Mutating a minibinder against homogentisate 1,2-dioxygenase

The surface this minibinder covered on its target, the tyrosine breakdown enzyme homogentisate 1,2-dioxygenase, was made almost entirely of loops. Prolines and tyrosines lay there among arginines and acidic residues, and the 88-residue binder met them mainly with its second and third helices. All structures and binding effects here were computed, and none was measured.

Target sequence: MDDLKYMSGFGSEFKSEDPRCPQSLPKGQNSPQKCPYGLYAEQLSGTAFTAPRLENRRSWFYRIRPSIGHDPFKPFSNSNVRCNWDQQEPDPNQMRWMPFDLPKSNEKRDFVEGLNTICGSGEIKGKNGLAIHVYVCNVSMNNRAFYNADGDFLIVPQKGTLKVTTEFGKLQVRPNEIVVIQQGMRFSIDIDEPSRGYILEVFGRHFCLPDLGPIGANGLANARDFLTPVAWYEDRDVQYEIIGKYQGKLFVCNQDHSPFDVVAWFGNYVPYKYDLANFMVINSVTFDHCVRILLR

Starting binder: GYNLDFATLTAEELAKFLEKLLEENPDLSPEQREEFRELAKAIVRHVEEQGPKNSKSIVRRMLKYMFQEFLGVSGEDFDELFGDDDDN

Folding the sequences together gives this model.
Amino acid sequence: MDDLKYMSGFGSEFKSEDPRCPQSLPKGQNSPQKCPYGLYAEQLSGTAFTAPRLENRRSWFYRIRPSIGHDPFKPFSNSNVRCNWDQQEPDPNQMRWMPFDLPKSNEKRDFVEGLNTICGSGEIKGKNGLAIHVYVCNVSMNNRAFYNADGDFLIVPQKGTLKVTTEFGKLQVRPNEIVVIQQGMRFSIDIDEPSRGYILEVFGRHFCLPDLGPIGANGLANARDFLTPVAWYEDRDVQYEIIGKYQGKLFVCNQDHSPFDVVAWFGNYVPYKYDLANFMVINSVTFDHCVRILLR
Amino acid sequence: GYNLDFATLTAEELAKFLEKLLEENPDLSPEQREEFRELAKAIVRHVEEQGPKNSKSIVRRMLKYMFQEFLGVSGEDFDELFGDDDDN
């Protein structure tokens, strides 16, 4: 589904409205809490309310039902997610990892059930550190969504394309592409074949582009190559599971409708994808460039 | 009162209903008629793509807006004509 539409620009202020529900965004610069059609206006924040304006990350959703319309959370028992990595014994034989085996045909695992913590550093409760997970799945998430309350996920498919549905819209993520789904963002993953890949989780911080440096040689991921989904919604009244990762453990609640009911949104706190083929390594063979790097 | 089941109304039936509303309200300005038609097309397209069962809440809300803005029907009067929103 490479025919999905996207908006480009890392760190941009976006707005998007599904054309099936026109005039759903607030007009002008009025209060974001006023919305037509009796939609519920909700803010998703990625930063503390005291953060400097230039660092502030937030988006406003305009949705069919309030996001709090669910049953209480309870522990989710089918989880291989961990937060206690200091109990790993040293083992030099694990200095190289092998790809996790795909699930056998008689074992059904979706993205959440197939999520496995490999290692980590730092402390989730201290909002500092990172973790590495692998996902191995052979079925789509069915009437189920996931969100990470602990940090951002950078997802790297190795095998199988991910069809990601978020509250902001849809993304297709192929091998050799990456997607970042930030803290608190709900998503669901559909697959067409057994799939696996890697996840880098970062606690307490958001991913950013590195500085380009004085000659533009440092990291060649251009902001224009980062893609954010356009609004897409559904109005489905079905039993739906919401699974949240909180303090390294998974919890589940139920609601009577799809969480992907955001008809329009605006802000700068968004999910995004990047095609690694757009990453420019300066291997353009200029002697001046190499000398300048060595002198710094 | 008028009882419309938004969960079973087909896109064709909805389109005929909305066109009849325009015909019954000749006092709308040309600008109002065009805006009404644009919203009507969006509603009909939603039902075509998702089915009436997966459209009932948003279609009802958009129709309520259209009755208020173009036909002068208050939200309370709309609810009397078409039943309350029982999503909660």

Each variant was made from, and compared with, the incumbent, meaning the best design so far.

The first mutation was R61V, in helix 3. The arginine had rested against target Y37 and I64 and hydrogen-bonded to the backbone of G38 and I64. The variant was predicted to bind far worse and was dropped. It had no reliable pose, perhaps because valine is short and its side chain cannot donate hydrogen bonds.

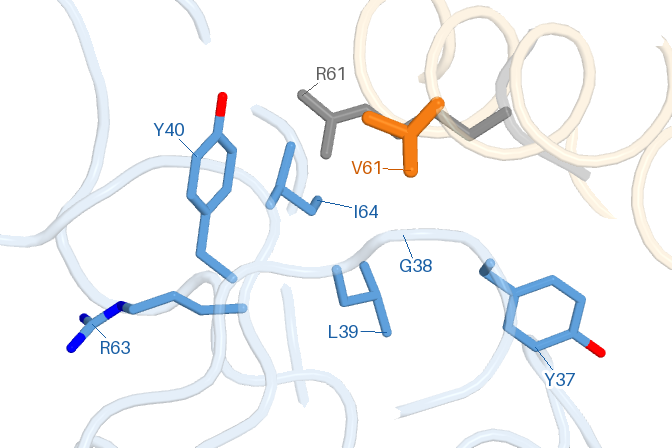
R61V near target Y37, G38 and I64, with the old side chain gray, the new one orange and target residues blue. These views use one predicted model apiece and draw its polar contacts as dashes; the text counts only contacts that most of the models share.

Next came N54E, S57H, I58L and E76D together. Binder N54 had touched target R236, S57 and I58 had made backbone hydrogen bonds to D235, and I58 had nestled among C21, I64, Y233 and D235. Binder E76 had no steady contact. With these mutations, the target was expected to be held much more weakly. The pose was uncertain, and no single mutation could be blamed.

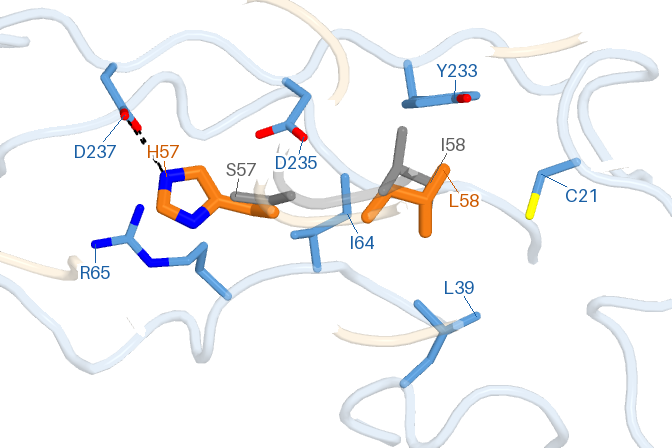
I58L and S57H near target C21, I64, Y233 and D235.

H46K and E49T altered helix 2, where H46 had lain against target R20 and hydrogen-bonded to Y233, and E49 had grazed R20. The computed outcome was a loss of binding. No dependable pose emerged, though adding positive charge and removing negative charge beside an arginine may have been unfavorable.

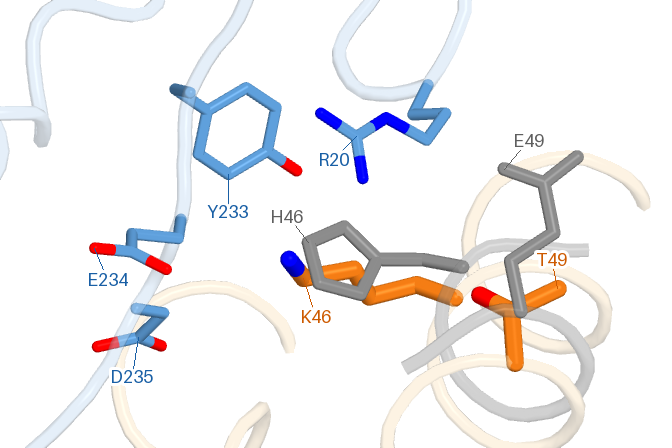
H46K and E49T near target R20 and Y233.

I58K replaced the isoleucine seated among target C21, I64, Y233 and D235. This variant was modelled as binding far worse. It could not be placed with confidence, plausibly because burying a charge in that partly nonpolar site is costly.

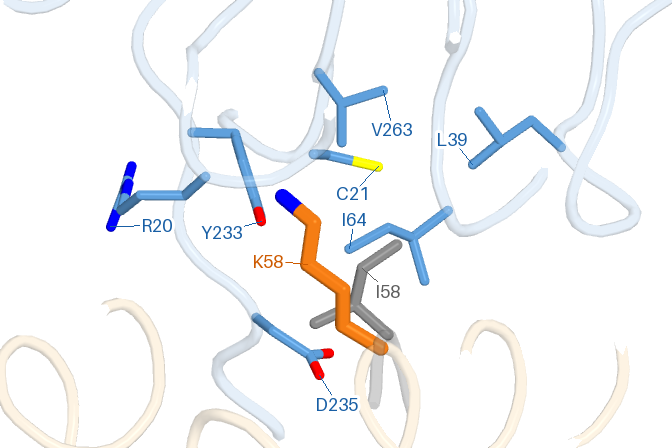
I58K laid onto the earlier design's pose, near target C21, I64, Y233 and D235.

A42G removed a helix 2 methyl group that had pressed on target P22. The target was predicted to be held much more tightly, and the variant became the incumbent. The glycine only brushed target P19, R20 and P22, but binder E35 now packed against Q23, and binder E38 met P22 and hydrogen-bonded to Q23. Binder D87 lost its salt bridge to target R65, along with an unfavorable approach to D237. Glycine usually destabilizes a helix, but here it may have let the helix settle closer.

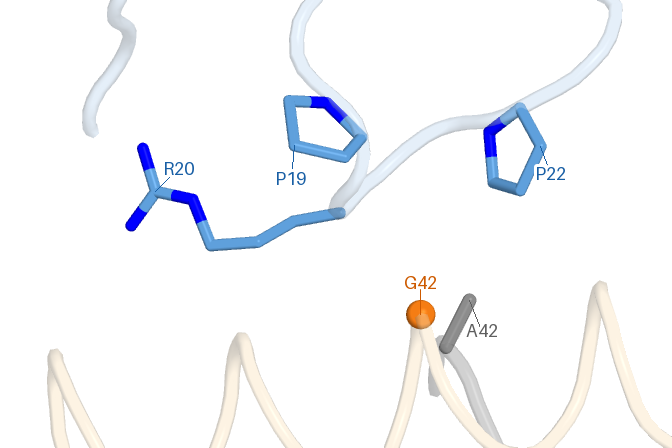
A42G near target P19, R20 and P22.

R61S shortened the arginine that lay against target Y37 and I64 and bonded to the I64 backbone. The predicted result was a large loss of binding, with no trustworthy pose. Serine can donate a hydrogen bond but probably lacked the reach.

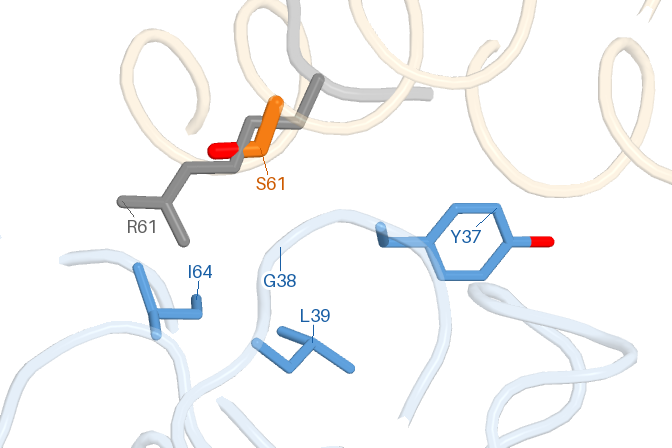
R61S near target Y37, G38 and I64.

Another variant combined I43E, E49G, N54L and R61P. Binder I43 had skimmed target R20, E49 had formed a salt bridge with it, N54 had touched R236, and R61 had engaged Y37 and I64. Predicted binding was far worse, and the pose was unresolved. Proline may have distorted helix 3, although its effect was not isolated.

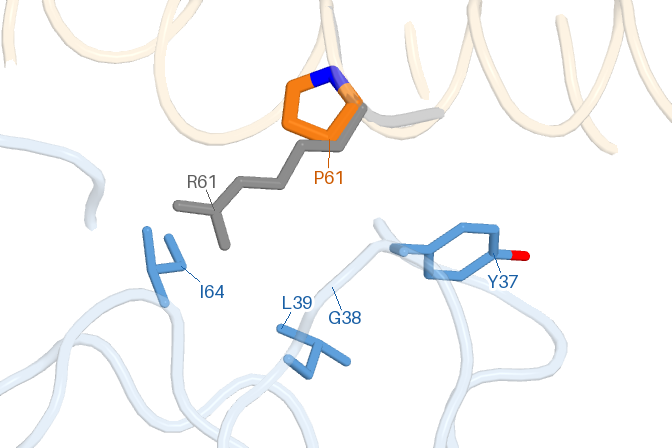
R61P laid onto the earlier design's pose, near target Y37, G38 and I64.

R45L, E49M, Q50V and N54E followed. Binder R45 and E49 had contacted target R20, Q50 had touched E234 and bonded to the backbone of Y233 and D235, and N54 had leaned on R236. The expected hold on the target was much weaker. No convincing pose was found, and losing several polar contacts at once was one possible cause.

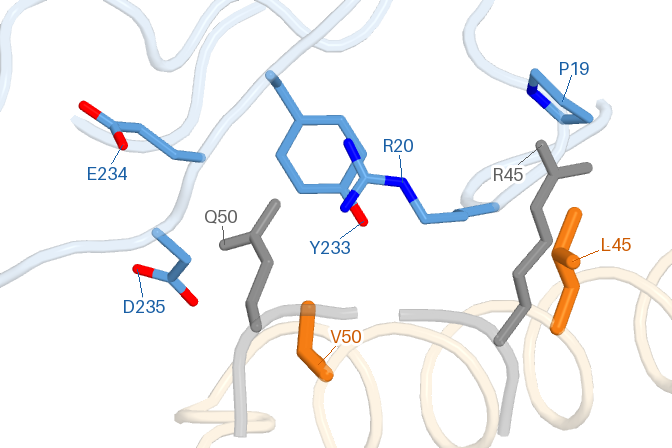
Q50V and R45L near target R20, Y233, E234 and D235.

R61T put a small, branched residue where arginine had spanned target Y37 and I64. The modelled outcome was a loss of binding. Threonine still touched Y37 but gave up I64 and its backbone hydrogen bond, a likely cost. Binder L39 gained contact with target Y37, and binder I43 a backbone bond to R20, while binder E35 and Q50 each lost hydrogen bonding.

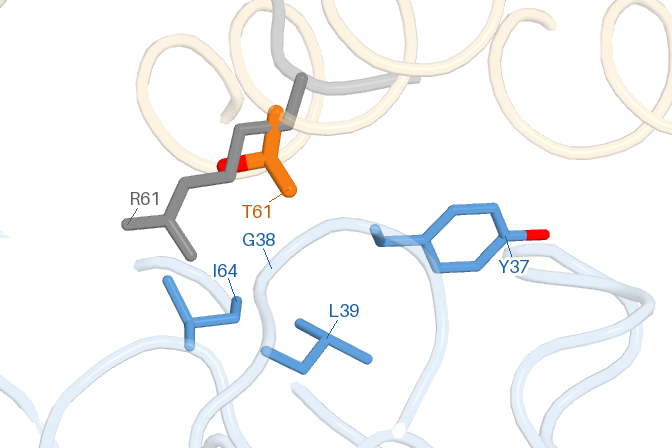
R61T near target Y37, G38 and I64.

L39I and H46L came together in helix 2. Binder L39 had rested on target P22, and H46 on R20 and Y233, with a hydrogen bond to the latter. The variant was predicted to bind better and became the incumbent. Binder I39 reached both P22 and Q23, L46 kept the histidine's packing without its bond, and Y65 gained target P36. Improved nonpolar fit may have outweighed the lost hydrogen bonds, which included ones from binder E35 and Q50, but neither mutation was tested alone.

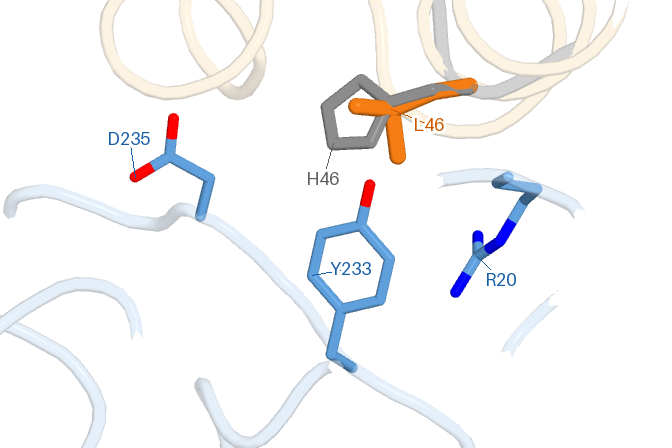
H46L near target R20, Y233 and D235.

D5N neutralized a binder loop residue with no lasting target contact. The target was expected to be held about equally tightly, so the incumbent stayed. Asparagine made no steady contact either, which probably explained the indifference.

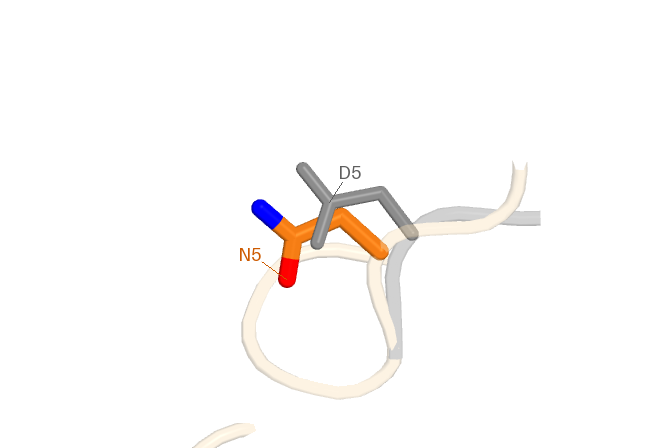
D5N, with no target residue close enough to be drawn.

R61W offered a bulky ring in place of the arginine touching target Y37 and bonded to the backbone of G38 and I64. The computed outcome was a large loss of binding, without a reliable pose. Size alone apparently could not replace a flexible chain tipped with hydrogen bond donors.

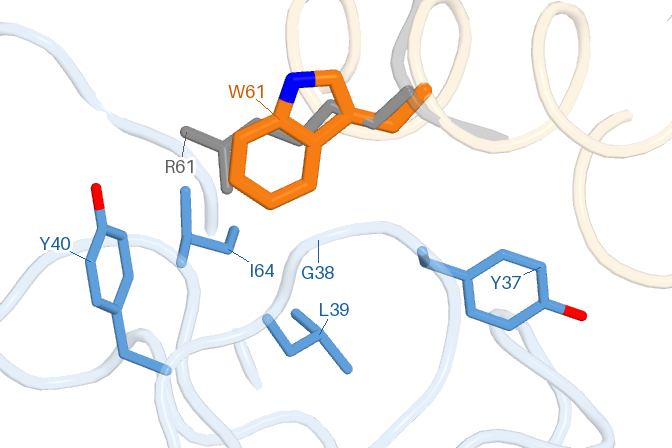
R61W near target Y37, G38, Y40 and I64.

E49M, now alone, replaced the glutamate paired with target R20. The variant was predicted to bind worse. Methionine only grazed the arginine, suggesting that the salt bridge had been useful.

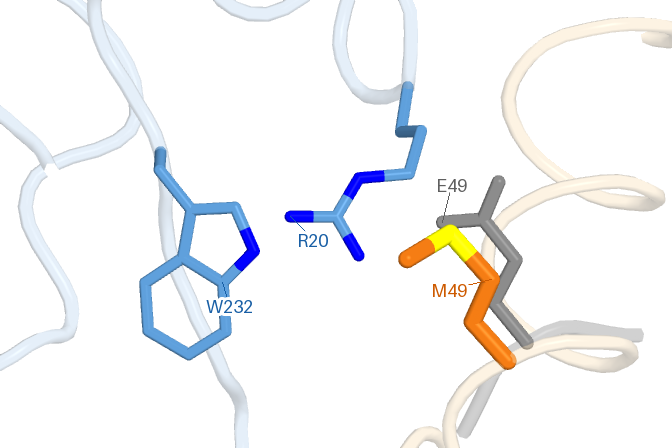
E49M near target R20 and W232.

S57H, also alone, enlarged a helix 3 residue that had made a backbone hydrogen bond to target D235. The modelled grip was about the same, and the mutation was not kept. Histidine preserved that bond, lay against D235 and added hydrogen bonds to target R65 and D237, while binder R61 lost its bond to G38. The added contacts evidently brought no net benefit.

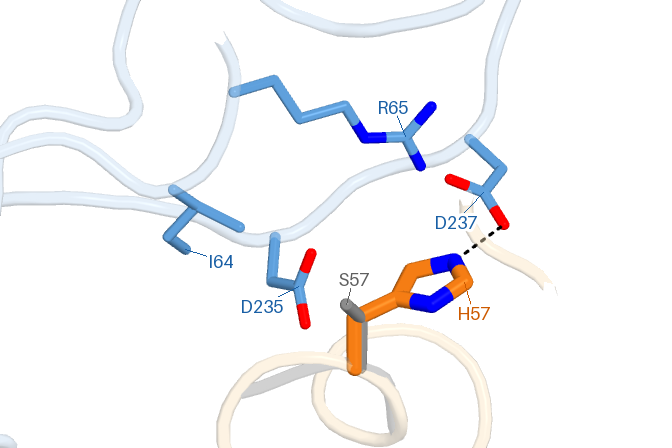
S57H near target R65, D235 and D237.

E38A was paired with R61V. Binder E38 had touched target P22 and bonded to Q23, while R61 had engaged Y37, G38 and I64. The predicted outcome was a loss of binding. Alanine scarcely reached P22, and valine retained only Y37, so lost hydrogen bonds were a likely cause. The contacts did not explain why the penalty was milder than for R61V in the starting design.

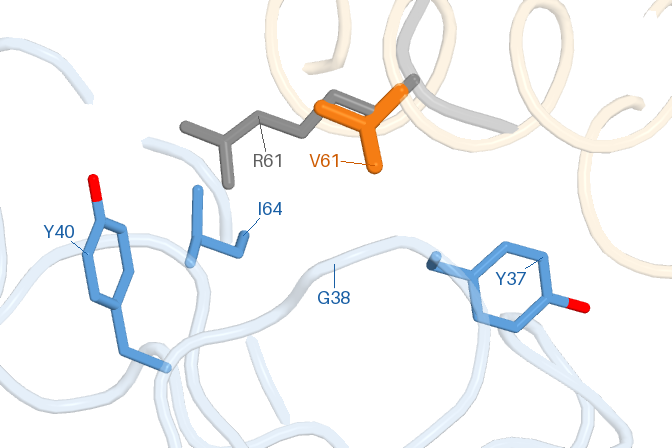
R61V near target Y37, G38 and I64.

E38V and M62Y changed that same glutamate and a helix 3 methionine lying against target C21 and Y37. The variant was computed to bind far worse and had no dependable pose. Tyrosine may have crowded the site, and valine's side chain could not bond to Q23, but these effects could not be separated.

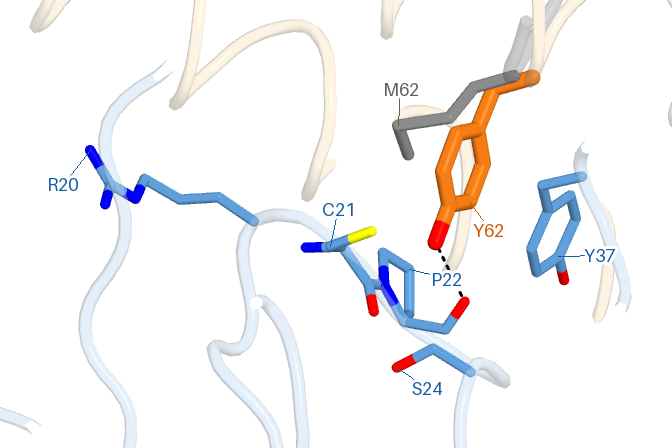
M62Y near target C21, P22 and Y37.

L9T, I43M, R45Q and S57H were tried together. Binder L9, in a loop, had no steady contact, I43 had brushed target R20, R45 had rested on it, and S57 had bonded to D235. The target was predicted to be held more tightly, and all four were kept. The first three positions had much the same contacts as before, and H57 again reached target R65 and D237. Binder K56 gained a salt bridge to D237 and I58 gained packing against Y233, while R61 lost its G38 bond. Removing a positive charge beside R20 may have helped, but no one mutation could take the credit.

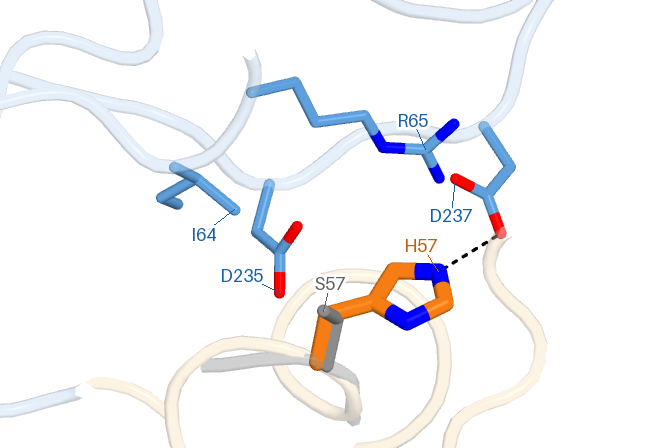
S57H near target I64, R65, D235 and D237.

That variant was the best overall, with a confidently modelled interface and far better predicted binding than the start. It carried L9T, L39I, A42G, I43M, R45Q, H46L and S57H.

Final binder: GYNLDFATTTAEELAKFLEKLLEENPDLSPEQREEFREIAKGMVQLVEEQGPKNSKHIVRRMLKYMFQEFLGVSGEDFDELFGDDDDN

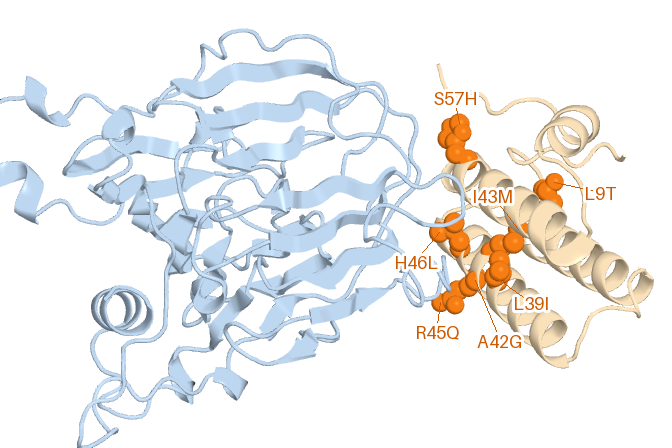
The final complex, with the target pale blue, the binder pale orange and side chains that differ from the start as orange spheres.

On binder helix 3, the predictions favored arginine at 61, which reached target Y37 and the I64 backbone; every variant replacing it fared worse. They also favored keeping nonpolar I58 among target C21, I64 and Y233 and, less certainly, M62 against C21 and Y37. Binder K56 and H57 supplied polar partners for target D237.

On binder helix 2, the predictions favored glycine at 42 opposite target P22, glutamate at 49 for R20, and the nonpolar pair I39 and L46, with E38 bonding to target Q23. They argued against burying a charge at 58, losing the charge at 49, or placing even a methyl group at 42.